Biochemist: The target is an HPt domain-containing protein from Rhizobiales bacterium UBA3134: MEYSMIELDVLDRNTFGDRQLRDEVLGLFRQQSLELMARLEATTSATDWKISAHKLKGSALGIGAQTVAQLAAQVEQAFFSDNLSSRDAALAPLRRAVEATNREISGLLA

The starting design is a nanobody: DVQLQESGGGLVQAGGSLRLSCAASGSTDPLKLVGWWRQAPGKEREFVARILGGTDIKLADSVKGRFTISIDSAENTLALQMNRLKPEDTAVYYCFAVPFQPYWGQGTQVTVSS

Backbone model:
């Protein structure tokens, strides 16, 4: 079953229809999104929180992952909290969107 | 965020050499994927050369043995050395880089006269 987490026309435009480039960019997003999520979940810095969310937003826009981009933008605008329950609640939708997007990427790269 | 500036294009006779440079500004993050694509008039943009992860180099078959790609990570500068140029290499050459998202440069014209 195929879910449309990635706007393929945006990805194709940004990679000019080059299948090799598309696949390499998608592979990089899969790796980077997991690293940035781990930073968001572990950071003790409001600055690092904002930078990590901003990078994830940009990375998602670059491959047409609109849901991840929108949720990362919301996290970027949110107040950073040291409270783990509040942080987990704020990140849960973004985490799910990243996981769904990366499942779709794995299917495209198979 | 990131801006890519190509330089080094121009007009050269067949058999000559050119060196293209691409400077990345606006980010200190490592460039995880960098390379050159080119587009001749009336054709689709095509792969020339790229470096993945700083060390994994790939070149198009049509340029192997003639072109060399390198990066100066301290200056975030990508270079393409083009030797034994042919009229078929005439194209706009575009720099491409991924620090965290893909960026394209504006392109630099390379014209190889016979």
């Amino acid at each position: 079953m195929e879910y449309s987490m990635i706007e393929l026309d945006v990805l194709d435009r940004n990679t000019f229809g080059d299948r090799q480039l598309r696949d390499e960019v998608l592979g990089l997003f899969r790796q980077q999104s997991l690293e940035l999520m781990a930073r968001l979940e572990a950071t003790t810095s409001a600055t690092d929180w904002k930078i990590s969310a901003h990078k994830l937003k940009g990375s998602a826009l670059g491959i047409g992952a609109q849901t991840v981009a929108q949720l990362a933008a919301q996290v970027e605008q949110a107040f950073f909290s040291d409270n783990l329950s509040s942080r987990d609640a704020a990140l849960a939708p973004l985490r799910r969107a990243v996981e769904a997007t990366n499942r779709e990427i794995s299917g495209l790269l198979a | 965020d990131v801006q890519l500036q190509e330089s080094g294009g121009g007009l050269v006779q067949a058999g000559g050499s050119l060196r293209l440079s691409c400077a990345a500004s606006g980010s200190t993050d490592p460039l995880k994927l960098v390379g050159w694509w080119r587009q001749a008039p009336g054709k689709e943009r095509e792969f020339v050369a790229r470096i993945l992860g700083g060390t994994d180099i790939k070149l198009a078959d049509s340029v192997k043995g003639r072109f060399t790609i390198s990066i100066d990570s301290a200056e975030n500068t990508l270079a393409l050395q083009m030797n034994r140029l042919k009229p078929e290499d005439t194209a706009v050459y575009y720099c491409f880089a991924v620090p965290f998202q893909p960026y394209w440069g504006q392109g630099t014209q390379v014209t190889v006269s016979s």

Numbering each chain sequentially, how does it sit?

Structural biologist: Across a mostly helical face. Binder L33, L52 and V98 gather around target L28, while framework W37, R45 and W104 cover target F16 and L21. Binder D29 and R50 form salt bridges with target K55 and E24. All structures and binding outcomes here come from computation, not measurement.

Biochemist: Is binding better after L33I, K58L and F96V, or not?

Structural biologist: Not better; it's predicted to be about the same. In a different pose, binder I33 loses target L28, L58 loses the hydrogen bond to target Q20, and V96 trades target L21 and V25 for F16. The contacts don't explain the tie. The starting design remains the parent, which each candidate builds on and is compared with.

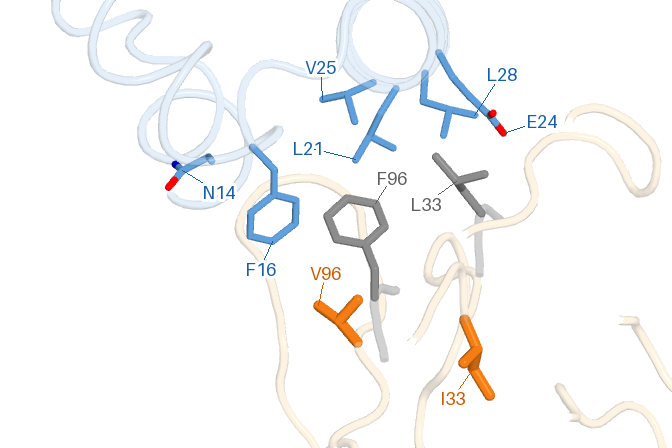
Binder F96V and L33I near target F16, L21, V25 and L28, with old side chains gray, new ones orange and target residues blue. Dashes in these pictures mark polar contacts in a single prediction; a bond that most other predictions lack is treated as absent in the text.

Biochemist: What's your verdict on L33V alone: help, hindrance or neither?

Structural biologist: A large predicted hindrance. The pose changes and the binder's valine finds no lasting contact, perhaps being too short to reach target L28.

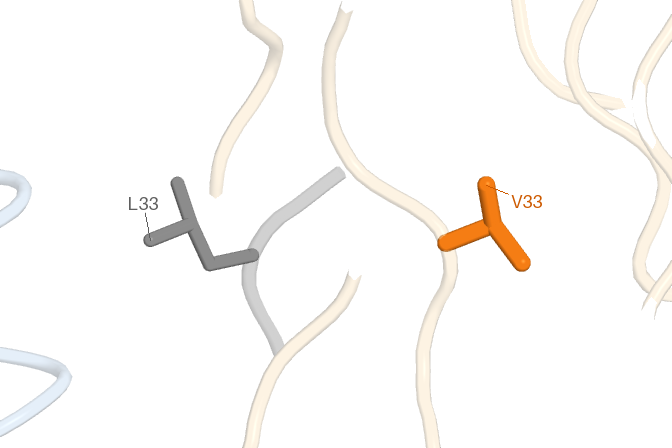
Binder L33V, with the old binder laid onto the new pose and no target residue close enough to draw.

Biochemist: What happens to binding with F96Y, V98L and F100R?

Structural biologist: It likely falls sharply, and no reliable pose emerges. The original binder residues lie against target L21, V25, L28, L36 and K55. Arginine might be repelled by that lysine, but no mutation can be singled out.

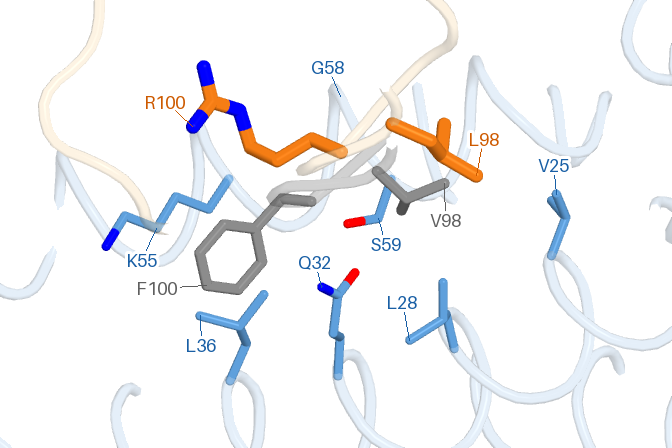
Binder F100R and V98L near target L28, L36 and K55.

Biochemist: Do L33I, F100E and P102Y undermine what the parent does well?

Structural biologist: Yes, severely, the prediction says. Binder E100 gains a salt bridge to target K55, Y102 hydrogen-bonds to target N14's backbone, and I33 spreads onto target L21 and E24. But the pose shifts, and binder D29 and W37 lose their bonds to target K55 and D18. New contacts can displace old ones.

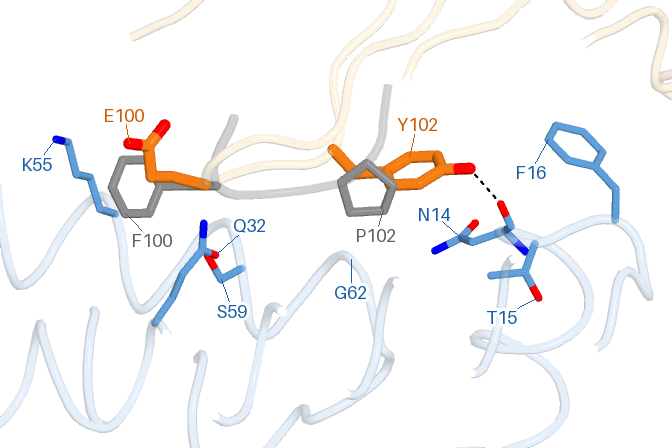
Binder F100E and P102Y near target N14, K55 and S59.

Biochemist: Are P99M, F100I and Q101L neutral together?

Structural biologist: No, they're predicted to be very detrimental, with no dependable pose. This stretch of the binder's CDR3 normally makes backbone hydrogen bonds with target Q32 and S59, and the mutations may disturb its shape.

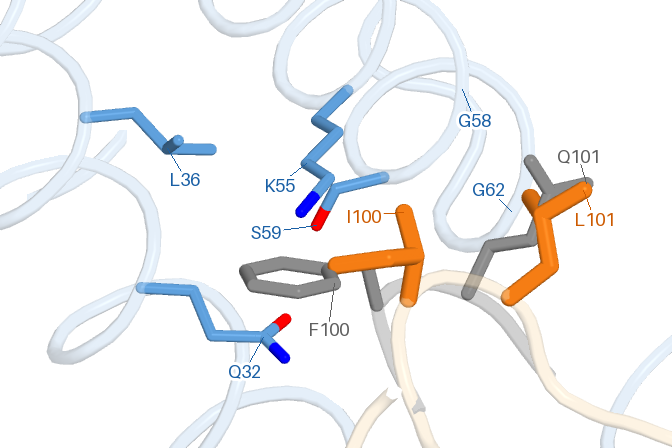
Binder F100I and Q101L near target K55, G58 and S59.

Biochemist: Does L33A bind better?

Structural biologist: No, it's expected to be far worse, and can't be placed with confidence. Like valine, alanine shortens the binder side chain that meets target L28, suggesting that leucine's reach matters.

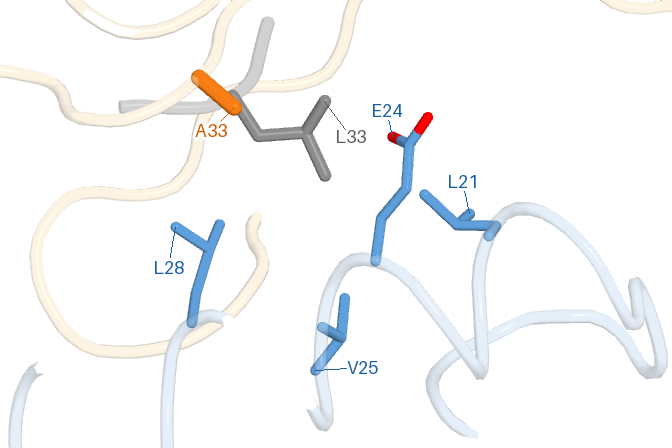
Binder L33A near target L21, E24, V25 and L28.

Biochemist: Is P99H a help or a hindrance?

Structural biologist: A hindrance, as modelled. The binder loses both its backbone hydrogen bond from position 99 and K32's packing with target Q32. Proline's rigidity may help hold the loop in place.

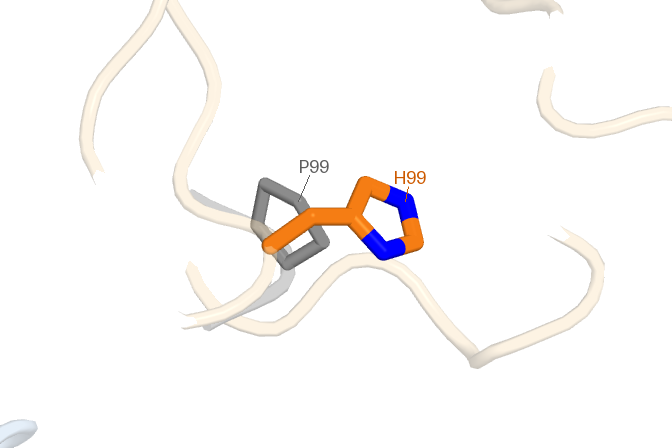
Binder P99H, with no target residue close enough to draw.

Biochemist: Where does binding go with P102M?

Structural biologist: It likely goes up. The binder's proline touches only target G62; methionine keeps that and reaches target V25, plausibly burying more nonpolar surface with its long, flexible chain. This becomes the parent.

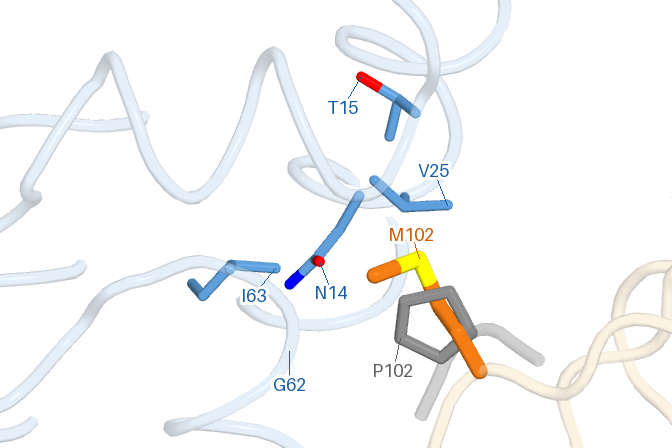
Binder P102M near target V25 and G62.

Biochemist: Do D29N, R50N and F96L undermine that parent?

Structural biologist: Yes, predicted binding drops. The binder's two asparagines reduce salt bridges with target K55 and E24 to hydrogen bonds, and L96 keeps target L21 but loses V25. Binder K58 leaves target Q20 to pair with E24, apparently without making up the loss.

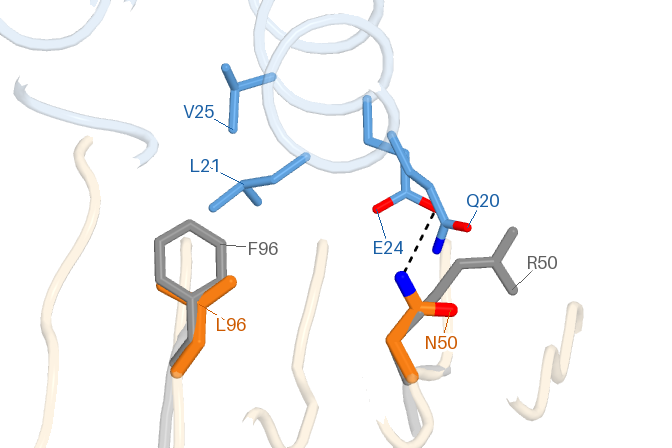
Binder R50N and F96L near target L21, E24 and V25.

Biochemist: Is the combination of T28D, D29E and F100Y neutral?

Structural biologist: No, it's computed to be beneficial. Binder position 28, previously idle, now forms a salt bridge with target K55, and the longer E29 pairs with both target K55 and R39. Binder Y100 keeps target K55 and S59 but loses Q32, E35 and L36. Charge matching is a plausible reason, though nothing isolates it. All three carry forward.

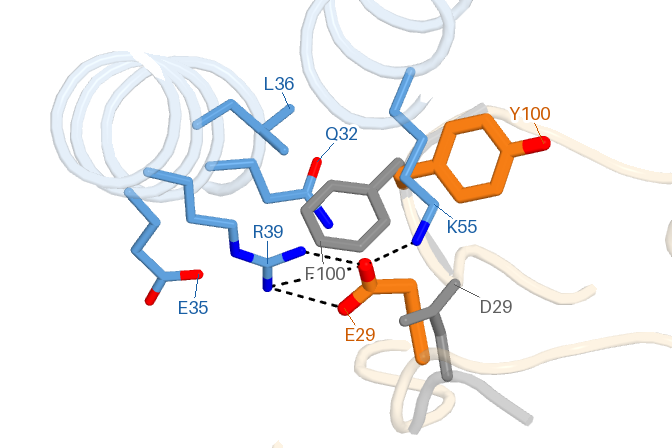
Binder F100Y and D29E near target Q32, R39 and K55.

Biochemist: Is binding better after D28N, P99R and Y100K?

Structural biologist: It's predicted to be much worse, with no trustworthy pose. The binder sheds an acid and gains two positive charges near target K55, so repulsion may contribute, as may losing the proline and aromatic ring.

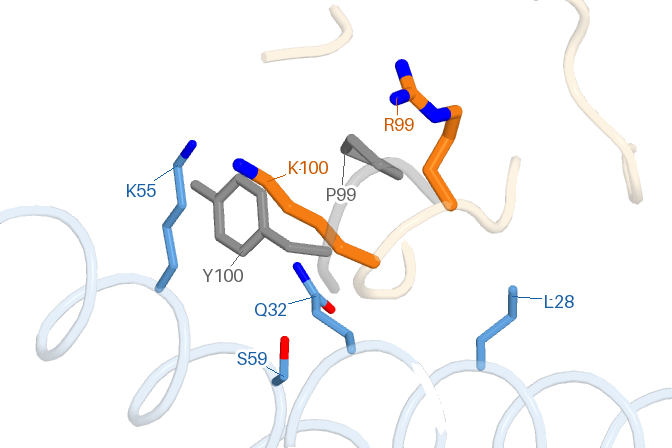
Binder Y100K and P99R near target Q32, K55 and S59.

Biochemist: Your verdict on D28E, L33Y and L52F?

Structural biologist: A predicted hindrance. Binder Y33 hydrogen-bonds to target E24 but leaves target L28, which binder F52 only grazes. Binder E28 loses target K55, and E29 loses target R39. The rings may fit less well than the leucines, though the lost salt bridges could matter as much.

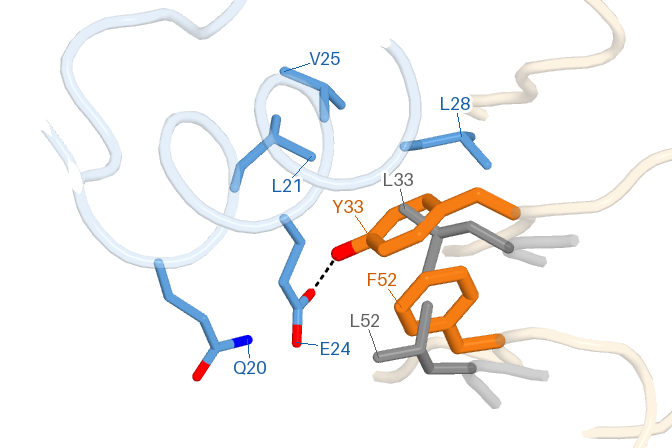
Binder L33Y and L52F near target L21, E24 and L28.

Biochemist: What happens with Y100Q?

Structural biologist: Binding likely falls a long way. The binder's glutamine still lies against target K55 and keeps the backbone bond to target S59, so the contacts don't explain it. A broad aromatic ring may cover the lysine's hydrocarbon stem better.

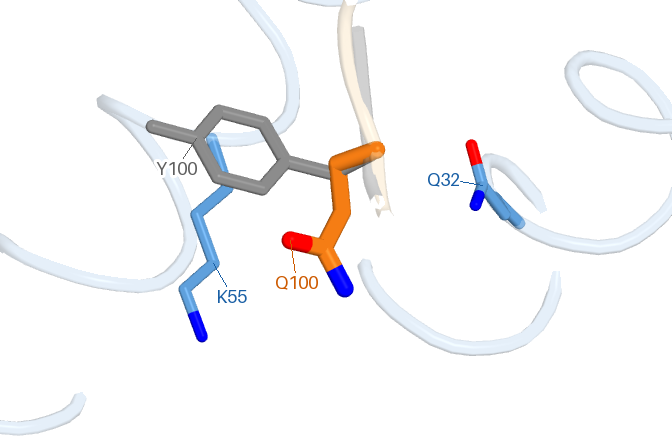
Binder Y100Q near target Q32 and K55.

Biochemist: Does K32L undermine the parent?

Structural biologist: Yes, computed binding is weaker. The binder's leucine touches target L28 and Q32 just as lysine does, leaving the cause unclear. Lysine's positive tip may better suit a spot near target E35.

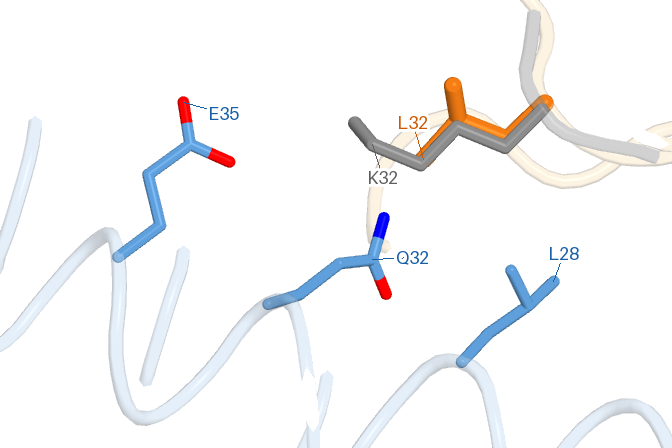
Binder K32L near target L28, Q32 and E35.

Biochemist: Are L33V, F96Y and M102V a neutral set?

Structural biologist: No, they're expected to be strongly detrimental, and no convincing pose appears. The binder's valines shorten side chains that reach target L28 and V25, and tyrosine adds a hydroxyl near target L21. L33V fares badly alone, so the other two can't be judged.

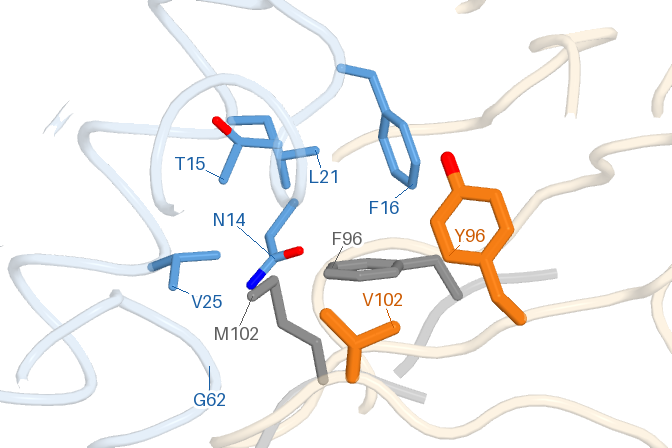
Binder M102V and F96Y near target L21, V25 and G62.

Biochemist: Is binding better after V98Y, or not?

Structural biologist: Better, by prediction. The binder's tyrosine keeps target L28, adds V25 and hydrogen-bonds to S59, so both ring and hydroxyl seem useful. Target Q32 swaps its hydrogen bond from binder P99 to binder K32. This is the new parent.

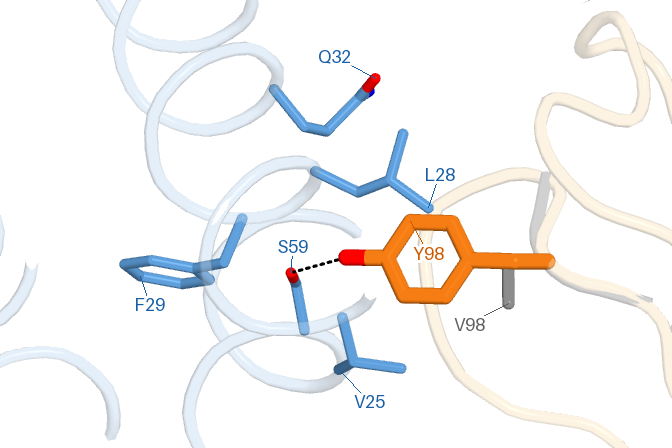
Binder V98Y near target V25, L28 and S59.

Biochemist: Does F96P help or hinder?

Structural biologist: It hinders predicted binding. The binder's proline loses target L21, and binder Y98 loses target V25 and S59. The phenylalanine may support its neighbor as well as touching the target.

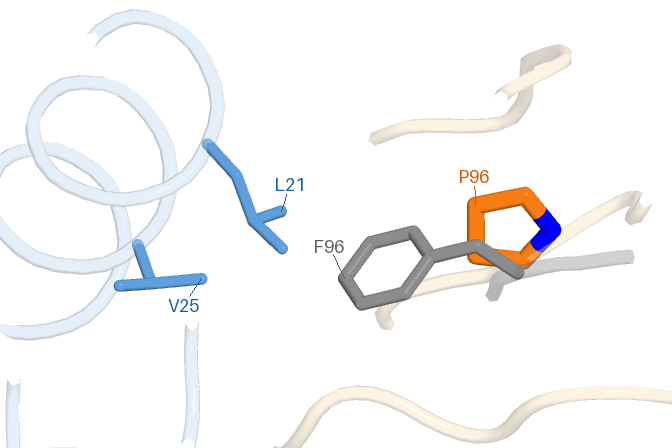
Binder F96P near target L21 and V25.

Biochemist: Which design is best overall?

Structural biologist: The one with T28D, D29E, V98Y, F100Y and P102M, confidently placed and predicted to bind far better than the start: DVQLQESGGGLVQAGGSLRLSCAASGSDEPLKLVGWWRQAPGKEREFVARILGGTDIKLADSVKGRFTISIDSAENTLALQMNRLKPEDTAVYYCFAYPYQMYWGQGTQVTVSS

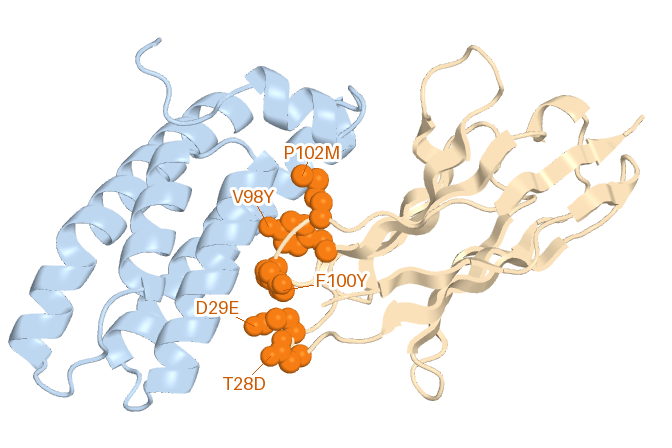
The final complex, target pale blue and binder pale orange, with side chains that differ from the start as orange spheres.

Biochemist: So what does this target want?

Structural biologist: The predictions favor nonpolar cover for target L21, V25 and L28, from binder L33, F96, Y98 and M102, with Y98 also bonding to target S59. They favor an aromatic ring at binder 100 against target K55 and, less certainly, acids at binder 28 and 29 facing target K55 and R39. Binder K32 and P99 are worth keeping, while the unchanged R50 pairs with target E24, and W37, R45 and W104 cover target F16 and L21. They disfavor shortening binder L33, putting proline at 96 or removing the ring at 100. Added positive charge near target K55 also looks risky, though it appears only alongside other mutations.